Mutating a minibinder against the phage tail tube protein GTA-gp10

The binder covered a largely nonpolar, mostly helical surface of GTA-gp10, a phage tail tube protein from Hyphomicrobiales. Two stretches of the target, distant in sequence, formed most of this surface, and the 82-residue minibinder laid its first and second helices against them. All structures and binding outcomes here were predicted from models, and none was measured.

Target sequence: MDNALRNEIEITLAGEKRIMRASFSAILAIEKALGKSMTAIINQVAAGDISITDSALIIYHGLVGNKDTRLSFEQVGDAILEAGMGAVSIPVVEFVSRSLNGVTVGKPEGAAAPQ

Starting binder sequence: SEEERREMEQLIRIALGITRTLARFARQEIARHGPRGLELAREIMRRAFRIAMDILRGVQERFGMPDEEFEALRRRVEEILS

Backbone model:
């Protein structure tokens, strides 16, 4: 369930609902793992270039960012293969798009944004 | 400024590109699973619309996009998802 907390994204893996968090540590880990900025990653996704490996890295670090370490990276990858890229495409895209919060949607809903 | 215009245009392209990417996944769900894929495909398209609108509203607020331009982009997003 996607709620008013803009940095939490729900994902279903292996039949279980889990929460990813777009925390700074998660974003840092993803950028290091992929060797590119989140802006570059979202441009890649927008161009239609989204791989299972990239998705697994985003999901894995998003789960770790929410302190959910129950699945290894390889188990996340296996869960994506089972669920299909269609099923995971939504939470992956939501995760990377919300990393733009400080640039494009830097005024969170319901938060006291600068006026 | 020219830098601000470039940033605005880049973010608009991102919003439209995300819409196209998710629309493709939605159509693949239907192609692969027939009627059983329809529920997931609808969810993908609904969320694609919301993601694109969130990005475009952020662009409107940050860069002062006229309402007429925002509405034109909304219609483009709807067209991609139709």
């Amino acid at each position: 369930m996607d709620n008013a907390l803009r940095n939490e994204i729900e994902i279903t893996l292996a039949g279980e609902k889990r929460i990813m968090r777009a925390s700074f540590s998660a974003i840092l880990a993803i950028e290091k793992a992929l060797g590119k900025s989140m802006t570059a990653i979202i441009n890649q996704v927008a161009a239609g270039d989204i791989s299972i490996t990239d998705s697994a890295l985003i999901i894995y670090h998003g789960l770790v960012g929410n302190k959910d370490t129950r699945l290894s990276f390889e188990q996340v990858g296996d869960a994506i293969l089972e669920a299909g890229m269609g099923a995971v495409s939504i939470p992956v895209v939501e995760f990377v798009s919300r990393s733009l919060n400080g640039v494009t949607v830097g005024k969170p809903e319901g938060a006291a944004a600068p006026q | 400024s020219e830098e601000e215009r470039r940033e605005m245009e880049q973010l608009i392209r991102i919003a439209l590109g995300i819409t196209r990417t998710l629309a493709r996944f939605a159509r693949q769900e239907i192609a692969r699973h027939g009627p059983r894929g329809l529920e997931l495909a609808r969810e993908i398209m609904r969320r694609a619309f919301r993601i694109a609108m969130d990005i475009l509203r952020g662009v409107q607020e940050r860069f002062g996009m006229p309402d007429e331009e925002f509405e034109a982009l909304r219609r483009r997003v709807e067209e991609i998802l139709s």

Each design added one mutation to the running best, initially the starting binder, and was compared with it. Only improvements were carried forward.

Design 1. Ile14 to Met changed a first-helix residue that packed against the target's Ile42 and Asn43. Once it was introduced, the binder was predicted to bind more weakly. Methionine kept only Ile42, and the binder's Ile18 lost contact with target Val93. A long, flexible chain may have fitted less neatly than a compact, branched one.

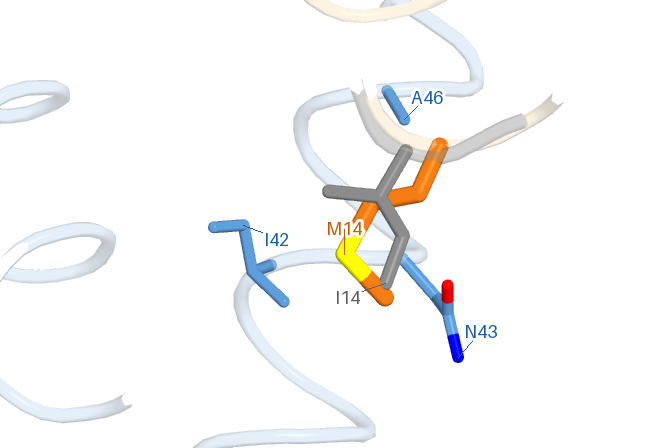
Ile14 to Met near target Ile42, Asn43 and Ala46, with the old side chain gray, the new one orange and target residues blue. Dashes in these pictures mark polar contacts in a single prediction; the discussion ignores those that don't recur across predictions.

Design 2. Leu22 to Lys replaced a first-helix residue resting on the target's Ser89 and Val93. In the model, the mutation seemed strongly unfavorable to binding. No reliable bound arrangement emerged, so there were no new contacts to read. Burying a charge against this mostly nonpolar patch was probably too costly.

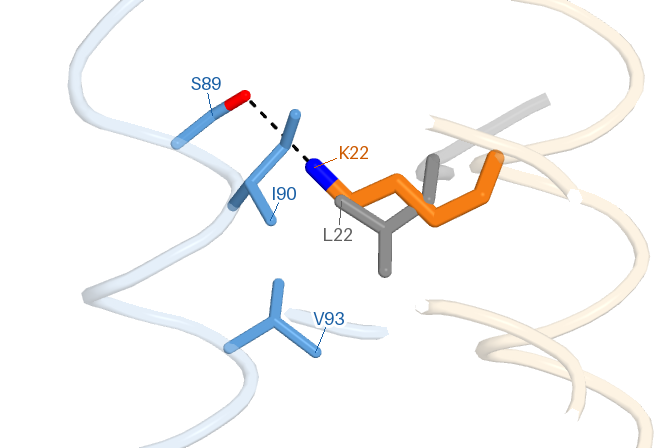
Leu22 to Lys beside target Ser89, Ile90 and Val93.

Design 3. Glu43 to Gln removed a charge from the second helix, where the glutamate only grazed the target's Ile90. In this variant, predicted recognition of the target was intact. Glutamine made no consistent contact, suggesting that the position contributed little.

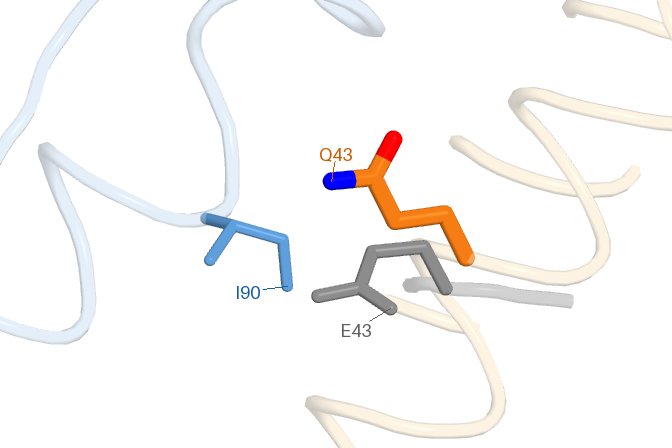
Glu43 to Gln near target Ile90.

Design 4. Ile51 to Leu reshaped a second-helix residue that lay against the target's Val93 and Glu94. With leucine, the binder was expected to hold the target about as firmly. Leu51 retained only Glu94, while the binder's Leu11 gained target Val103 and its Leu22 gained target Ile90. These shifts may have balanced out.

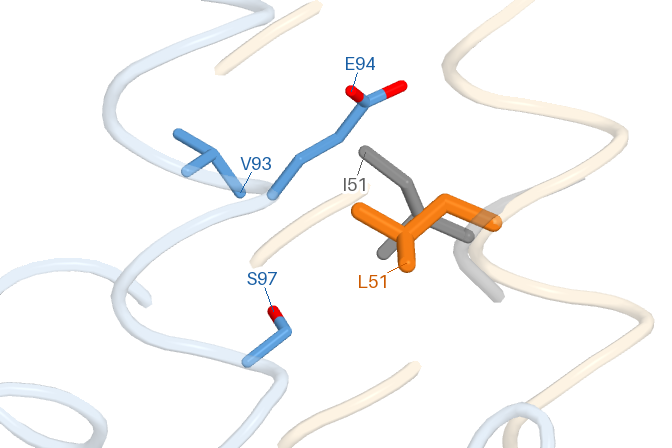
Ile51 to Leu with target Val93, Glu94 and Ser97.

Design 5. Phe25 to Trp enlarged a first-helix ring seated among the target's Ile50, Met85, Gly86 and Ser89. Once tryptophan was in place, the modelled binder became much weaker. Both Trp25 and the binder's Ile44 lost contact with Gly86, although its Thr21 gained a hydrogen bond to the backbone of target Ala46. The bulkier ring probably prevented the close approach that a glycine surface allows.

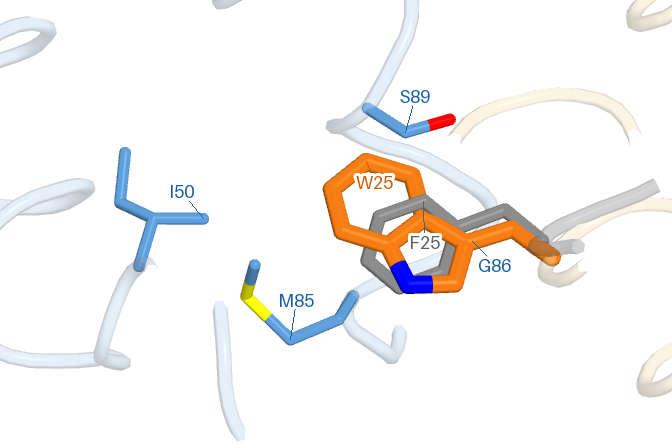
Phe25 to Trp among target Ile50, Met85, Gly86 and Ser89.

Design 6. Arg47 to Ala shortened a second-helix residue that packed on the target's Ile90 and formed a salt bridge with its Glu94. The mutation appeared favorable to predicted binding, and this design became the running best. Alanine kept Ile90 but lost the salt bridge, and the binder's Arg50 came close to the like-charged target Arg98. These contacts did not explain the gain. Possibly alanine's preference for helices, or relief from confining a long side chain, outweighed an exposed ion pair.

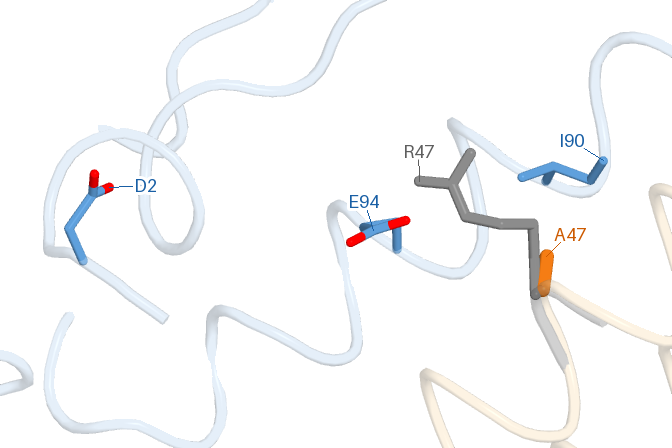
Arg47 to Ala with target Asp2, Ile90 and Glu94.

Design 7. Leu40 to Trp altered a second-helix residue that touched the target's Gly86 and Ala87. In this variant, computed recognition of the target was poorer. Tryptophan hydrogen-bonded to the Gly86 backbone and packed on Ala87 and Ile90, and the binder's Arg50 no longer lay close to target Arg98. Those changes looked helpful, so the cost may have come from accommodating a large ring on a shallow surface.

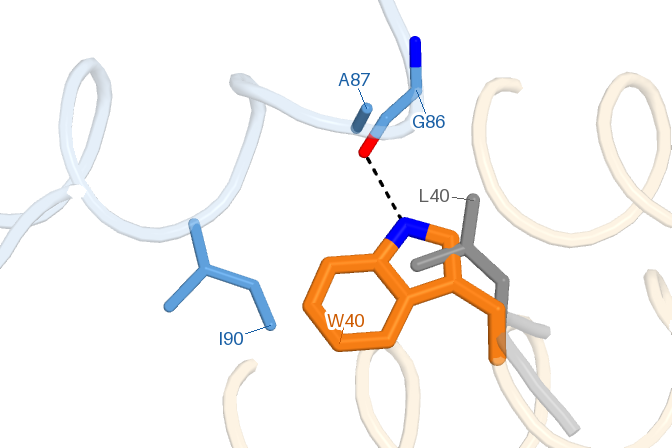
Leu40 to Trp beside target Gly86, Ala87 and Ile90.

Design 8. Arg62 to Gln changed a second-helix residue that had hydrogen-bonded to the backbone of target Val103 in the starting binder but had no stable contact in the running best. With glutamine, the modelled binder held the target just about as firmly. Gln62 merely brushed target Val105, consistent with a peripheral position.

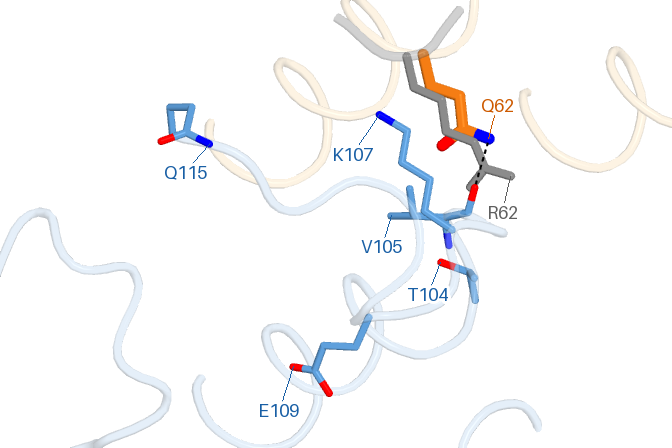
Arg62 to Gln near target Thr104, Val105, Lys107, Glu109 and Gln115.

Design 9. Leu22 to Met returned to the binder position over the target's Ser89 and Val93. Once methionine was introduced, predicted binding was neither appreciably tighter nor weaker. It kept Val93 and exchanged Ser89 for Ile90. Unlike lysine, it offered an uncharged chain of roughly leucine's volume, which likely sufficed.

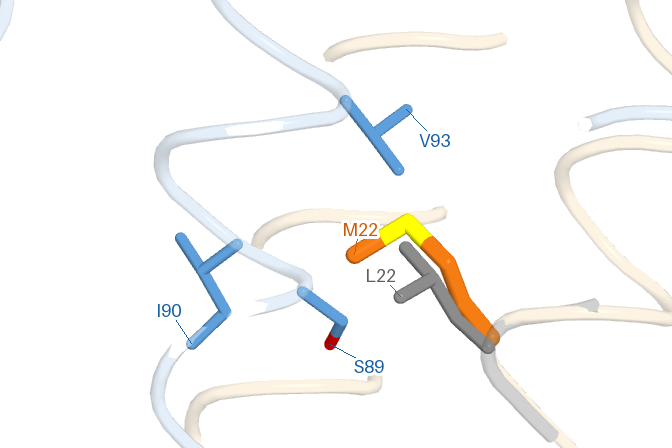
Leu22 to Met against target Ser89, Ile90 and Val93.

Design 10. Ile18 to Val trimmed a first-helix residue that contacted the target's Ala46 and Val93. The mutation seemed inconsequential for computed binding. Valine kept both contacts, so isoleucine's extra carbon had apparently added little.

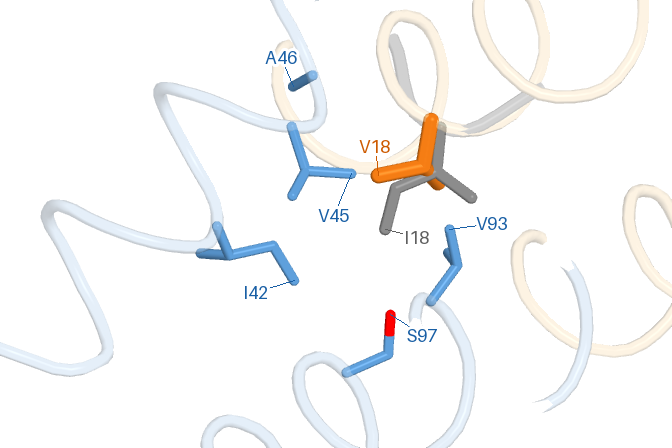
Ile18 to Val amid target Ile42, Val45, Ala46, Val93 and Ser97.

Design 11. Ile14 to Val shortened the binder residue lying on the target's Ile42 and Asn43. In this variant, predicted recognition was preserved. Valine kept only Ile42, just as methionine had, so losing Asn43 was unlikely to explain design 1. The compact, branched shape shared by valine and isoleucine probably mattered more.

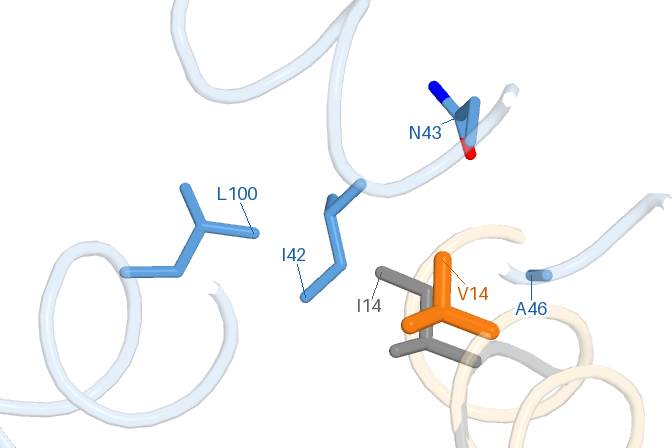
Ile14 to Val near target Ile42, Asn43, Ala46 and Leu100.

Design 12. Gly17 to Met added a side chain where the first helix just skimmed the target's Ala46. With it, the binder was predicted to grip about as firmly as before. Methionine packed on target Ala46 and Ala47. The binder's Thr21 traded backbone hydrogen bonds with target Val45 and Gly48 for one with Ala46, its Arg24 gained one with Ala47, and its Leu22 lost target Ser89. Gains and losses plausibly cancelled.

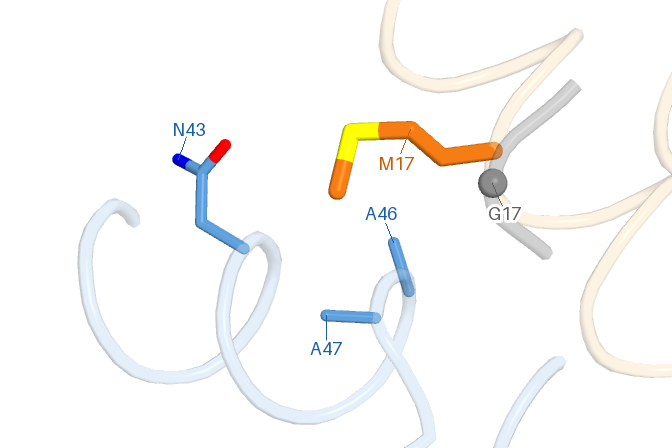
Gly17 to Met beside target Asn43, Ala46 and Ala47.

Design 13. Ile18 to Phe put an aromatic ring at the binder position touching the target's Ala46 and Val93. Once it was introduced, the binder was predicted to bind more tightly, and this design became the running best, with Ala47 retained. Phenylalanine kept both contacts and added target Ile42, Val45, Val96 and Ser97. It appeared to fill a mostly nonpolar hollow between two target helices that isoleucine and valine had left partly empty.

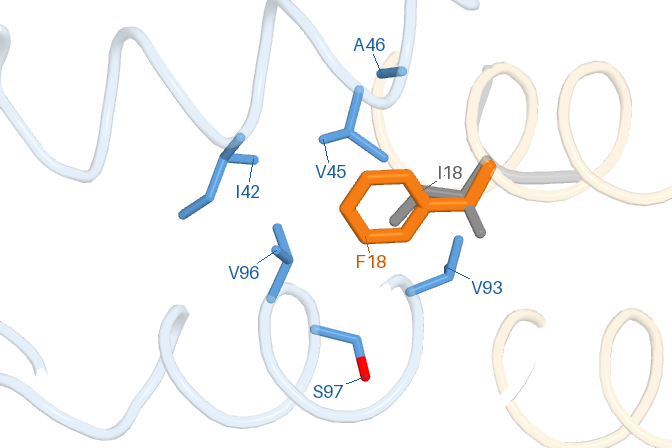
Ile18 to Phe amid target Ile42, Val45, Ala46, Val93, Val96 and Ser97.

Design 14. Arg24 to Lys swapped a first-helix residue that hydrogen-bonded to the backbone of Gly48, in a target loop. The exchange seemed to matter little to modelled binding. Lysine made the same bond, suggesting that either long donor could serve.

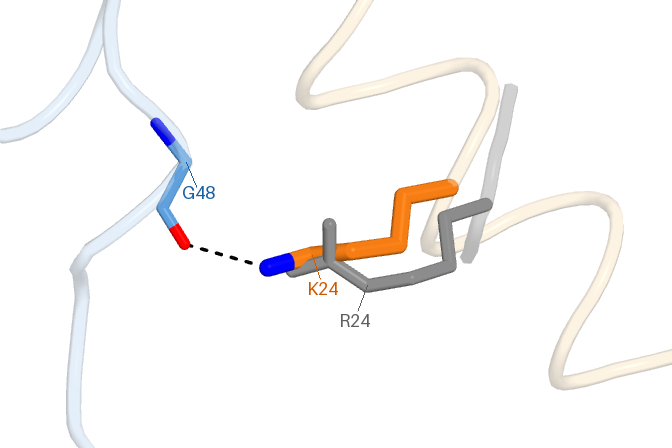
Arg24 to Lys next to target Gly48.

Design 15. Ile55 to Val trimmed a second-helix residue packed against the target's Leu100. In this variant, recognition was predicted to be essentially unchanged. Valine still reached Leu100, so the smaller nonpolar group was apparently enough.

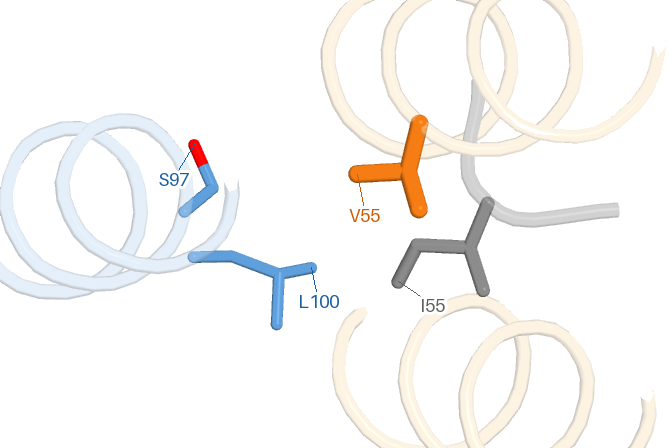
Ile55 to Val near target Ser97 and Leu100.

Design 16. Gln10 to Asn shortened a first-helix residue that lightly touched the target's Thr39 and Asn43. With asparagine, the binder's computed hold on the target stayed about the same. Asn10 grazed only Asn43, to which the binder's Arg13 gained a hydrogen bond. Such exposed polar contacts probably offered little over contact with water.

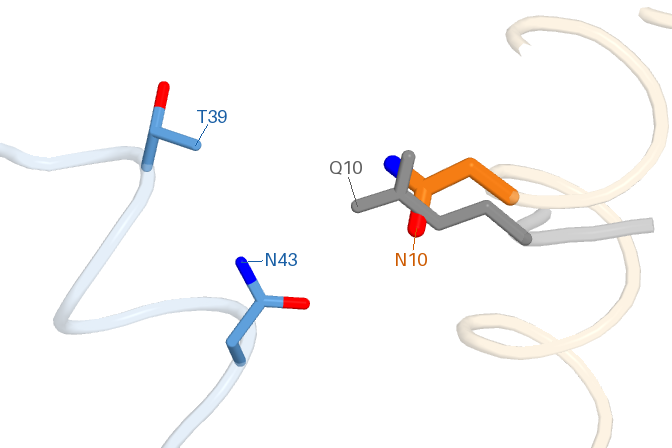
Gln10 to Asn near target Thr39 and Asn43.

Design 17. Leu22 to Phe enlarged the binder residue on the target's Ser89 and Val93. Once the ring was introduced, the binder became weaker in the model. Phenylalanine kept both contacts and added target Ile90, but the binder's Ile51 lost Val93. The ring may have crowded its neighbors in a space already well filled.

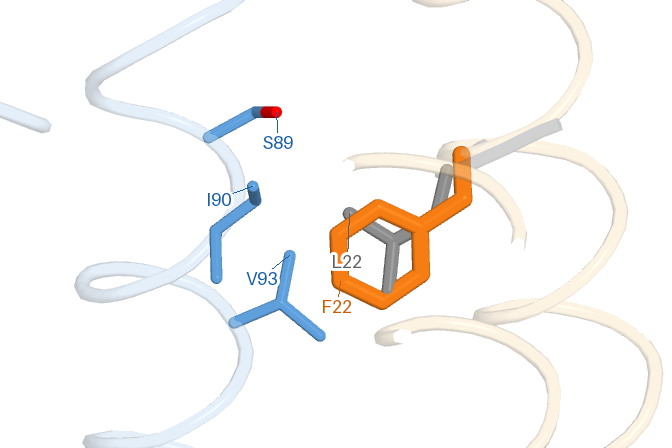
Leu22 to Phe against target Ser89, Ile90 and Val93.

Design 18. Leu22 to Ala removed most of that same side chain from the target's Ser89 and Val93. It seemed very unfavorable to predicted binding. Alanine made no lasting target contact, and the binder's Phe18 lost target Ile42, though its Thr21 gained a hydrogen bond to the backbone of target Ala46. The mutation likely left a cavity at the center of the interface.

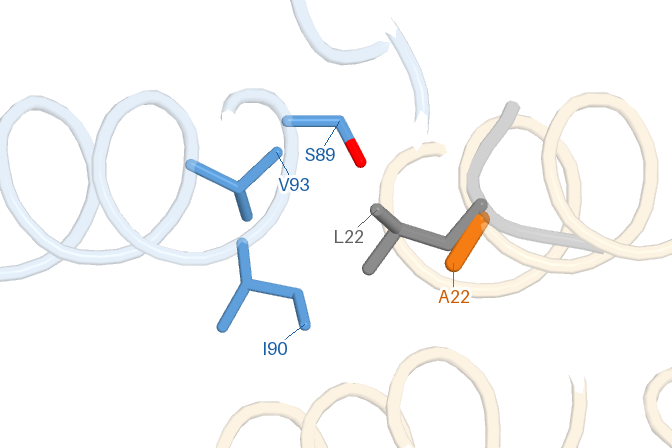
Leu22 to Ala opposite target Ser89, Ile90 and Val93.

Design 19. Leu11 to Met changed a first-helix residue resting on the target's Leu100. In this variant, modelled recognition was intact. Methionine kept that contact, which suggested some freedom of nonpolar shape there.

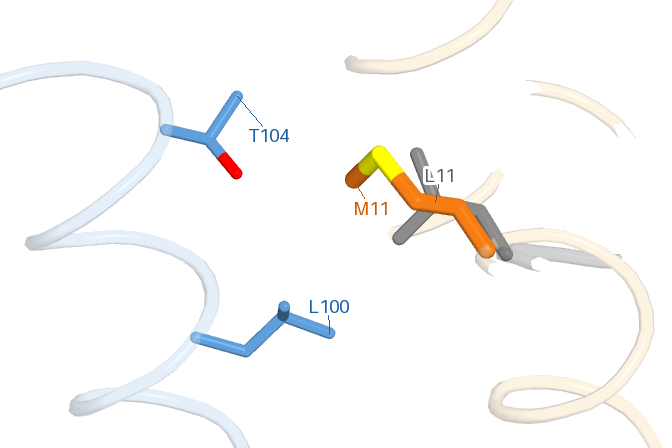
Leu11 to Met near target Leu100 and Thr104.

The best design overall was design 13, carrying Arg47 to Ala and Ile18 to Phe. Its interface was modelled with confidence, and it was predicted to bind far better than the starting binder.

Final binder sequence: SEEERREMEQLIRIALGFTRTLARFARQEIARHGPRGLELAREIMRAAFRIAMDILRGVQERFGMPDEEFEALRRRVEEILS

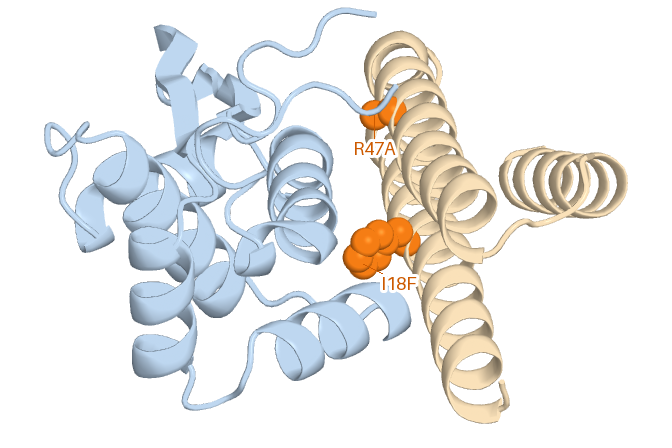
The final complex, with the target pale blue, the binder pale orange and the side chains that differ from the start as orange spheres.

The predictions favored a nonpolar core, sized position by position, along the binder's first helix. Position 18 did best with phenylalanine, reaching from the target's Ile42 and Ala46 across to Val93 and Val96. Position 22, over target Val93, needed a medium nonpolar chain, leucine or methionine. Position 25 preferred phenylalanine to tryptophan by target Ile50 and Met85, and position 14 suited isoleucine or valine on target Ile42.

Around that core, the models favored leucine over tryptophan at binder position 40 and alanine over arginine at 47, and accepted similar nonpolar replacements at 11, 51 and 55. Arginine or lysine at 24 supplied a hydrogen bond to the target's Gly48 backbone, as did Thr21, which was never mutated. Mutations at binder positions 10, 17, 43 and 62 made little difference. The predictions argued against lysine, alanine or phenylalanine at 22, methionine at 14, and tryptophan near the target's Gly86.